The binder covered a patch of a STAS/SEC14 domain-containing protein where a proline-rich loop runs into a helix, beside a strand and neighbouring helices bearing aromatic and charged side chains. All structures and binding outcomes described here were computed, not measured.

Target sequence: MKFFREAEPDIFVATGQLITEQDGQDWVAEYDRLLARDRPMVVIAHAEDRPQPPAGKPMILWMKAHKADLGRLVKQTIYVVVDATERAEMERALPGRAKASPYPMALAASEAEAIAAARRNL

Starting nanobody: EVQLVESGGGLVQPGGSLRLSCAASGFTDPSPYMSWVRQAPGKGLEWIGRIGLSGSTLYNPSLKSLVTISRDNSKNTLYLQMNSLRAEDTATYYCARFMGPFGDYLYWGQGTTVTVSS

In silico complex, binder last:
Amino acid sequence: MKFFREAEPDIFVATGQLITEQDGQDWVAEYDRLLARDRPMVVIAHAEDRPQPPAGKPMILWMKAHKADLGRLVKQTIYVVVDATERAEMERALPGRAKASPYPMALAASEAEAIAAARRNL
Amino acid sequence: EVQLVESGGGLVQPGGSLRLSCAASGFTDPSPYMSWVRQAPGKGLEWIGRIGLSGSTLYNPSLKSLVTISRDNSKNTLYLQMNSLRAEDTATYYCARFMGPFGDYLYWGQGTTVTVSS
Repeated sequence: MKFFREAEPDIFVATGQLITEQDGQDWVAEYDRLLARDRPMVVIAHAEDRPQPPAGKPMILWMKAHKADLGRLVKQTIYVVVDATERAEMERALPGRAKASPYPMALAASEAEAIAAARRNL
Repeated sequence: EVQLVESGGGLVQPGGSLRLSCAASGFTDPSPYMSWVRQAPGKGLEWIGRIGLSGSTLYNPSLKSLVTISRDNSKNTLYLQMNSLRAEDTATYYCARFMGPFGDYLYWGQGTTVTVSS
């Protein structure tokens, strides 16, 4: 996959640059394949890999259309934010963003921390 | 109410320069990144670049040296300077506020149209 790496069974790390609308469309097609496994999973994303607005458009539309499957299968999405100041700012915003999210959301300071947290939520 | 309003578009001759503005109001979201995006007639959206609150920039490599993004935080205003304009730069230019891969808030302005023609 171009945009997902399986770090451990049922623990996926979202990777790669999301710049174009096509990048967003390719990302959703890959995520569809993850959902088709029909098994509980955790998704980890890095703040530095934020999609640019053209890619974000198909991603948001797809997530809204798949809320039920996302809520059933994705036990948590963990957002890795290495910078402590940015992480503190995101912690303040997290309750509002979590209300719109189809799955529980959390923050981590590193990928290693995120993977450890992912094991506890499977 | 969050609003993004672009201005400064118009007709310009090939080789000309233009500065677009985006006035932002009503937002208190902690995500400081602002972006420029364009859409040429009959084409898809093309990301131009982004700027952080501290002024750090990232550009689409395919638009090398043609554009400069800046911001004036005291006026909540974002700028796009474009130089050496060509006919292929004819597009509607949008500013956008980015929310991240899992955020539900993606704000766009109405756009301002730039036409590059003799």

Residues are numbered sequentially along each chain, not by an antibody scheme. Initially, binder S35, V37, L45, A96, F98, L106 and W108 surrounded target P53 and P54, while binder W47 hydrogen-bonded to target Q52. The binder's CDR3 loop reached target Y79, and its CDR1 residue D29 formed a salt bridge with target R97. This design was the first lead.

## Mutant 1: Y33W

With Y33W, the binder was predicted to bind less tightly. In CDR1, Y33 had only grazed target R50, and the mutant could not be placed reliably. Tryptophan adds bulk and removes a hydroxyl, but the contacts did not reveal which mattered.

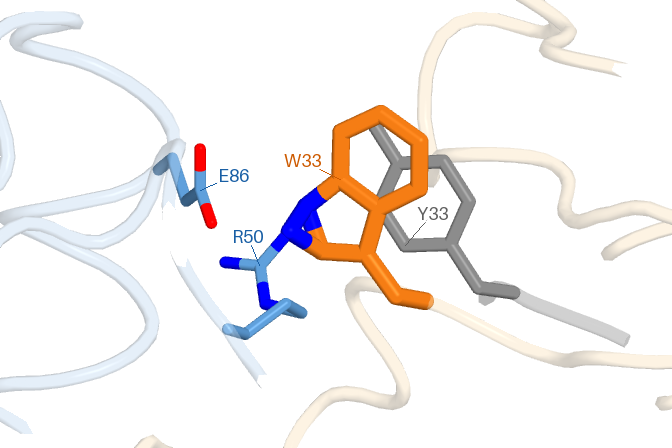
Y33W near target R50 and E86, with the old side chain gray, the new one orange and target residues blue. Only one of the repeated predictions is pictured each time, with dashes for its possible hydrogen bonds; a bond that most other predictions lack is treated as absent in the text.

## Mutant 2: L106M

The L106M mutant's computed affinity fell far below the current lead's. L106 in CDR3 had rested against target P53, and methionine yielded no dependable pose. Branched leucine may fit the proline ring better than a flexible, unbranched chain does.

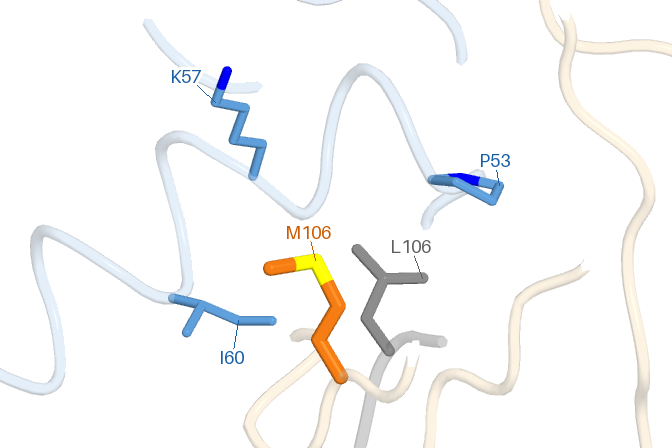
L106M beside target P53, K57 and I60.

## Mutant 3: L58S

The binder bearing L58S was expected to engage the target much less tightly. This CDR2 leucine had merely brushed target Q52, yet the small, polar serine left the binding mode uncertain. So light a contact did not explain the loss.

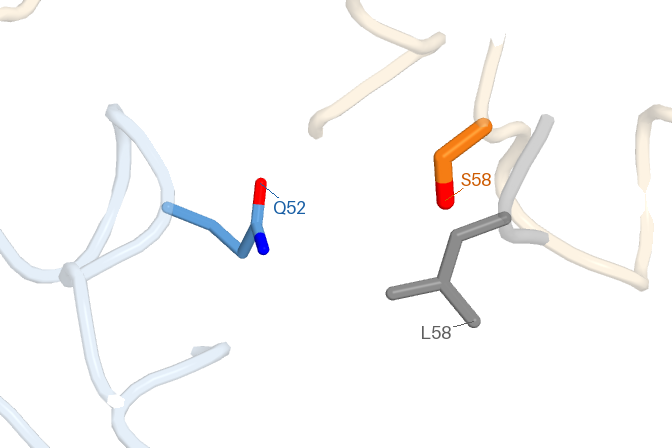
L58S beside target Q52.

## Mutant 4: P30Y and P101E

With P30Y and P101E, predicted binding was far weaker, and no clear pose emerged. P30 in CDR1 had lacked a lasting contact, whereas P101 in CDR3 had lain against target P51 and Y79. A carboxylate may be unwelcome between those rings, but losing either proline could also have loosened a loop.

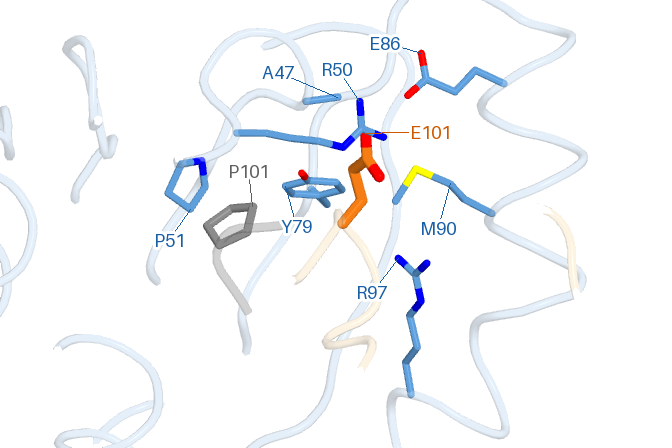
P101E laid onto the earlier pose, near target P51, Y79 and E86.

## Mutant 5: R50K

The R50K mutant's modelled affinity declined sharply. Binder R50, in CDR2, had made only glancing contact with target Q52, and the lysine version found no convincing placement. Since the charge was preserved, arginine's shape or hydrogen bonding may have mattered, though the contacts offered no explanation.

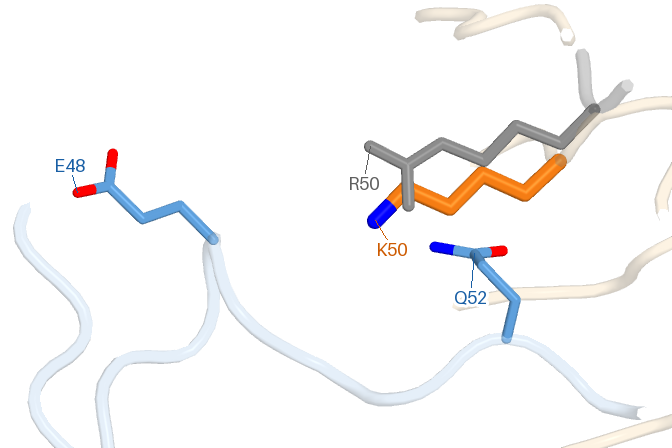
Binder R50K near target E48 and Q52.

## Mutant 6: S35R and F102L

The binder bearing S35R and F102L was predicted to hold the target far less tightly. S35 in CDR1 had touched target P53, while F102 in CDR3 had nestled among target W27, A45, T77, Y79 and Y103. The new pose was unresolved. Crowding by arginine or loss of the aromatic ring could each have been responsible.

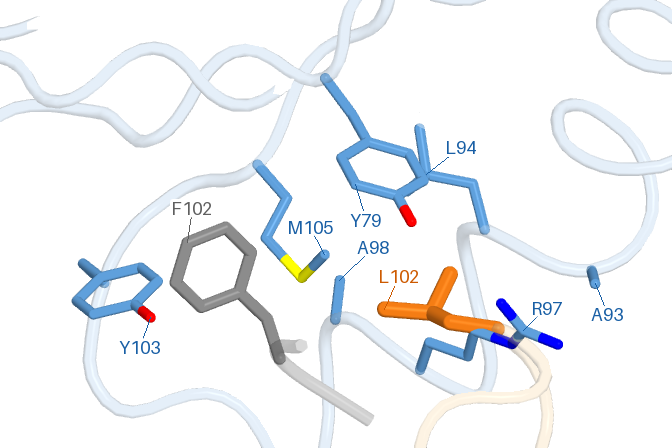
F102L laid onto the earlier pose, near target Y79, L94 and Y103.

## Mutant 7: S35L

With S35L alone, computed binding was much weaker. Serine had fitted against target P53, whereas leucine gave no trustworthy complex. Both charged and nonpolar replacements had now appeared in poorer mutants, suggesting that space here was limited.

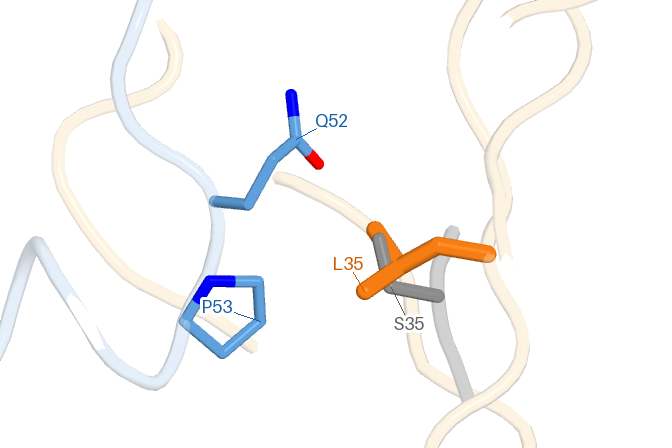
S35L beside target Q52 and P53.

## Mutant 8: F98L and F102I

Predicted affinity declined for the mutant combining F98L and F102I. Binder F98 had covered target P51 and P53, and binder F102 had met a cluster including target Y79. New contacts could not be assigned. Both edits kept hydrophobicity but removed flat rings, which often pair well with proline and tyrosine; their effects could not be separated.

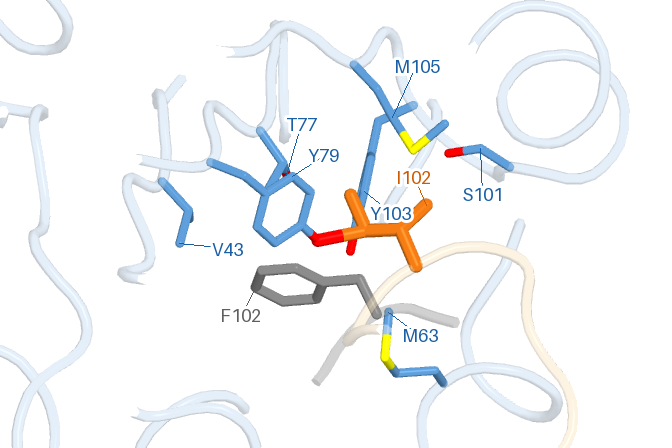
F102I among target T77, Y79, Y103 and M105.

## Mutant 9: M99P

The binder bearing M99P was modelled as engaging the target less tightly, so the starting design remained the current lead. M99 in CDR3 had leaned on target R97, and the mutant had no reliable pose. Proline shortens the side chain and restricts the backbone, either of which might have hurt.

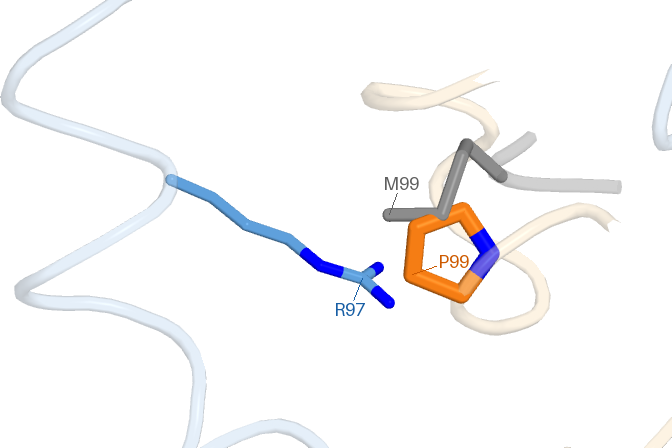
M99P laid onto the earlier pose, beside target R97.

## Mutant 10: S54R and G103T

With S54R and G103T, the binder was predicted to bind more tightly, and both edits passed into the current lead. CDR2 position 54 had no persistent contact before or after. In CDR3, threonine reached target R50 and P51, where glycine had made no stable contact.

The pose also shifted. Binder P101 left target P51 for M90 and A93, and its backbone hydrogen-bonded to target R50. Binder D29 lost its salt bridge, and binder F102 lost target A45. Threonine's added surface plausibly helped, but neither edit was tested alone.

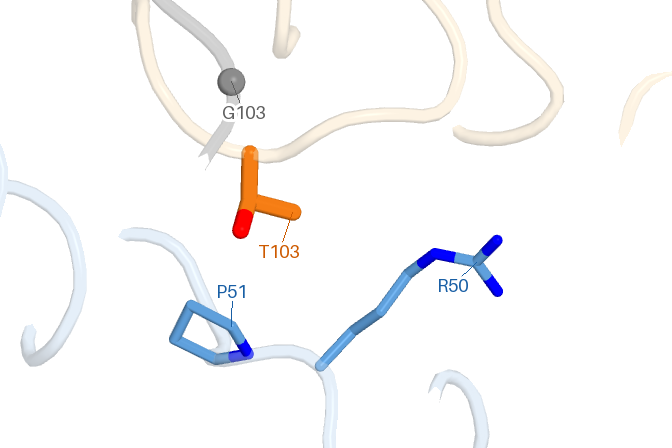
G103T beside target R50 and P51.

## Mutant 11: F102I

The F102I mutant's computed affinity dropped far below the current lead's. In the shifted pose, F102 had contacted target Y79, M90, A93, L94, R97, M105 and L107; isoleucine retained only M105. Binder P101 lost its hydrogen bond, and binder R50 approached the similarly charged target R50. The broad ring apparently seated the loop in a way isoleucine could not.

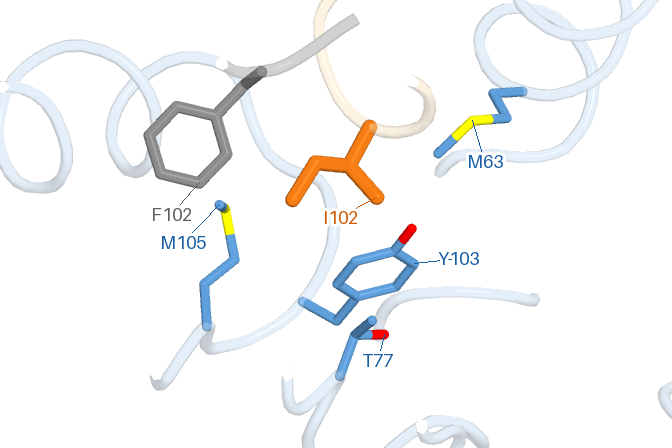
F102I near target M63, Y103 and M105, with the old binder laid onto the new pose.

## Mutant 12: T103I

The binder bearing T103I was expected to bind about as tightly as the current lead, which kept threonine. Isoleucine held on to target P51, exchanged target R50 for I60, and formed a backbone hydrogen bond to target R97. Meanwhile, binder F98 lost target P51 and Q52, so gains and losses may have cancelled.

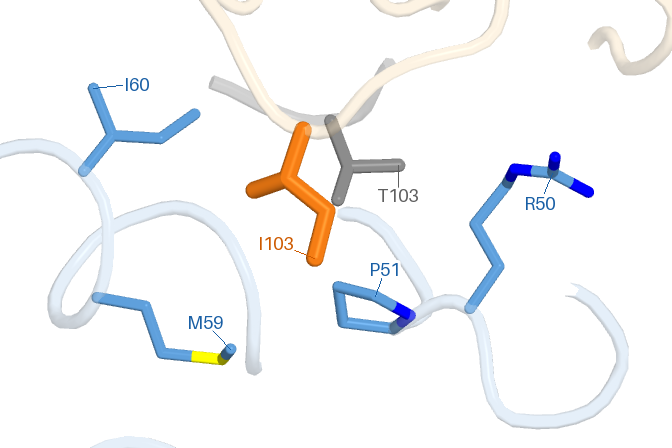
T103I near target R50, P51 and I60.

## Mutant 13: M99D and T103R

With M99D and T103R, predicted binding weakened. Binder position 99 had no consistent contact in this pose as either methionine or aspartate. Binder R103 still touched target R50 but lacked threonine's contact with target P51, and it brought two positive charges together. Repulsion was a plausible cause, although the aspartate may have contributed.

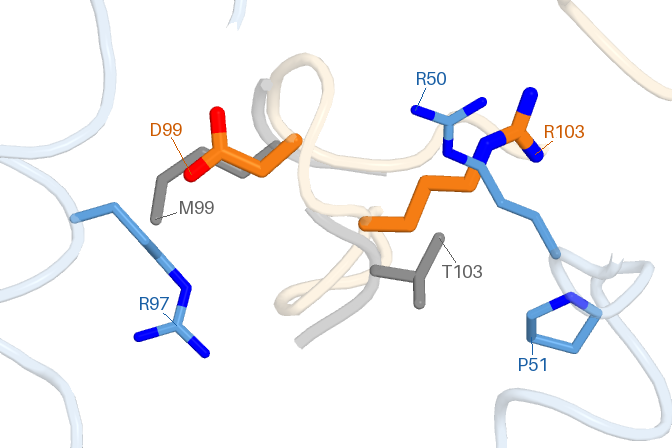
T103R and M99D near target R50, P51 and R97.

## Mutant 14: S35W

The S35W mutant's modelled affinity fell steeply. Serine had still sat against target P53, and tryptophan left no credible pose. As with arginine and leucine, the likely problem was too much bulk beside the proline.

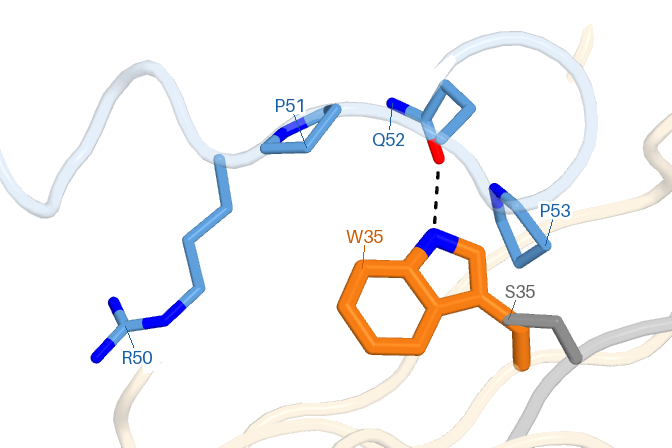
S35W beside target R50, P51, Q52 and P53.

## Mutant 15: F98I and M99P

The binder bearing F98I and M99P was predicted to engage the target far less tightly. F98 had spanned target P51, Q52, P53, G56 and I60, whereas isoleucine only skimmed P51. Proline, replacing an unengaged methionine, scarcely reached target R50.

Binder P101 switched its backbone hydrogen bond from target R50 to Y79, and binder D29 regained target R97. These gains seemingly could not offset the lost aromatic packing, a proline-altered backbone, or both.

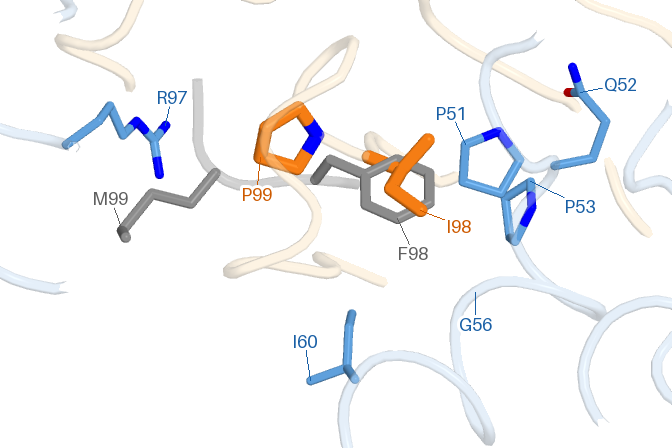
F98I and M99P near target P51, P53, I60 and R97.

## Mutant 16: P101F

With P101F, computed binding tightened, and the edit was kept. Proline had contacted target M90 and A93 and hydrogen-bonded through its backbone to target R50. Phenylalanine instead lay against target Y79 and M90, whose ring and sulfur-containing chain probably suited an aromatic partner.

Neighbouring binder residues adjusted too. The M99 backbone took over the hydrogen bond to target R50, T103 moved from target R50 and P51 to P102, and F102 lost target A93.

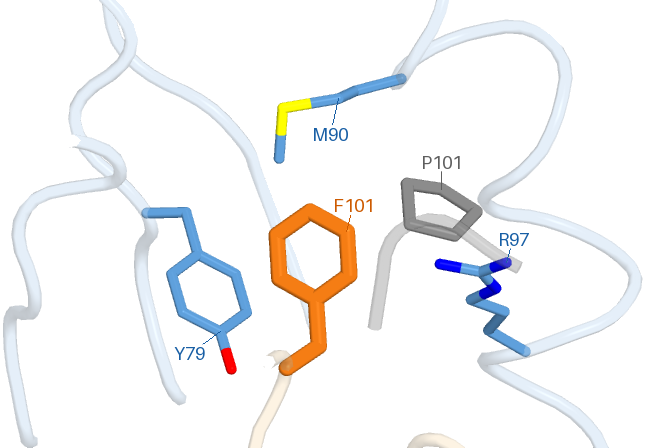
P101F near target Y79, M90 and R97, with the old binder laid onto the new pose.

## The resulting design

The best design carried S54R, P101F and G103T: EVQLVESGGGLVQPGGSLRLSCAASGFTDPSPYMSWVRQAPGKGLEWIGRIGLRGSTLYNPSLKSLVTISRDNSKNTLYLQMNSLRAEDTATYYCARFMGFFTDYLYWGQGTTVTVSS

Its predicted binding was far better than the starting design's, with moderate confidence in the interface. In this model, binder R54 formed a salt bridge with target E89, and binder D104 formed another with target R97.

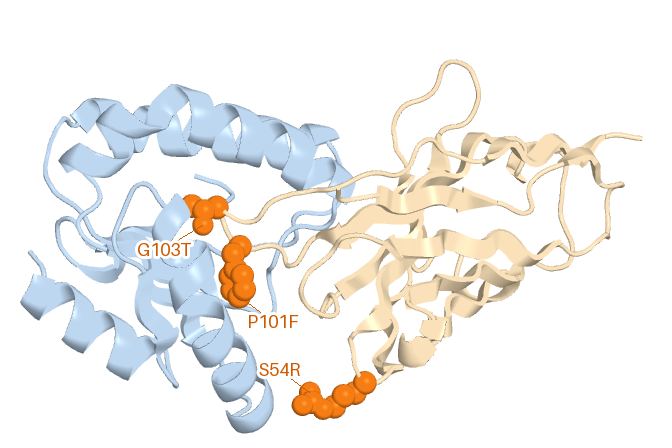
The final complex, with the target pale blue, the binder pale orange, and the S54R, P101F and G103T side chains as orange spheres.

## What this target wants

The predictions favored a largely hydrophobic cradle around target P53 and P54, with small serine at binder position 35, leucine at 106 and phenylalanine at 98. Binder framework residues V37, L45, W47 and W108 completed it but were never varied. Near target Y79 and M90, phenylalanine was preferred at binder positions 101 and 102. Binder position 103 accepted uncharged, branched threonine or isoleucine, while R54 was favored only as part of a pair with T103.

The predictions argued against enlarging binder S35 or exchanging the CDR3 phenylalanines for aliphatic side chains, and against proline at 99. Paired edits also cast doubt on negative charge at 101 and positive charge at 103, next to target R50. Binder Y33, R50 and L58 fared better unchanged, so a light contact was no sign that a position was free to vary.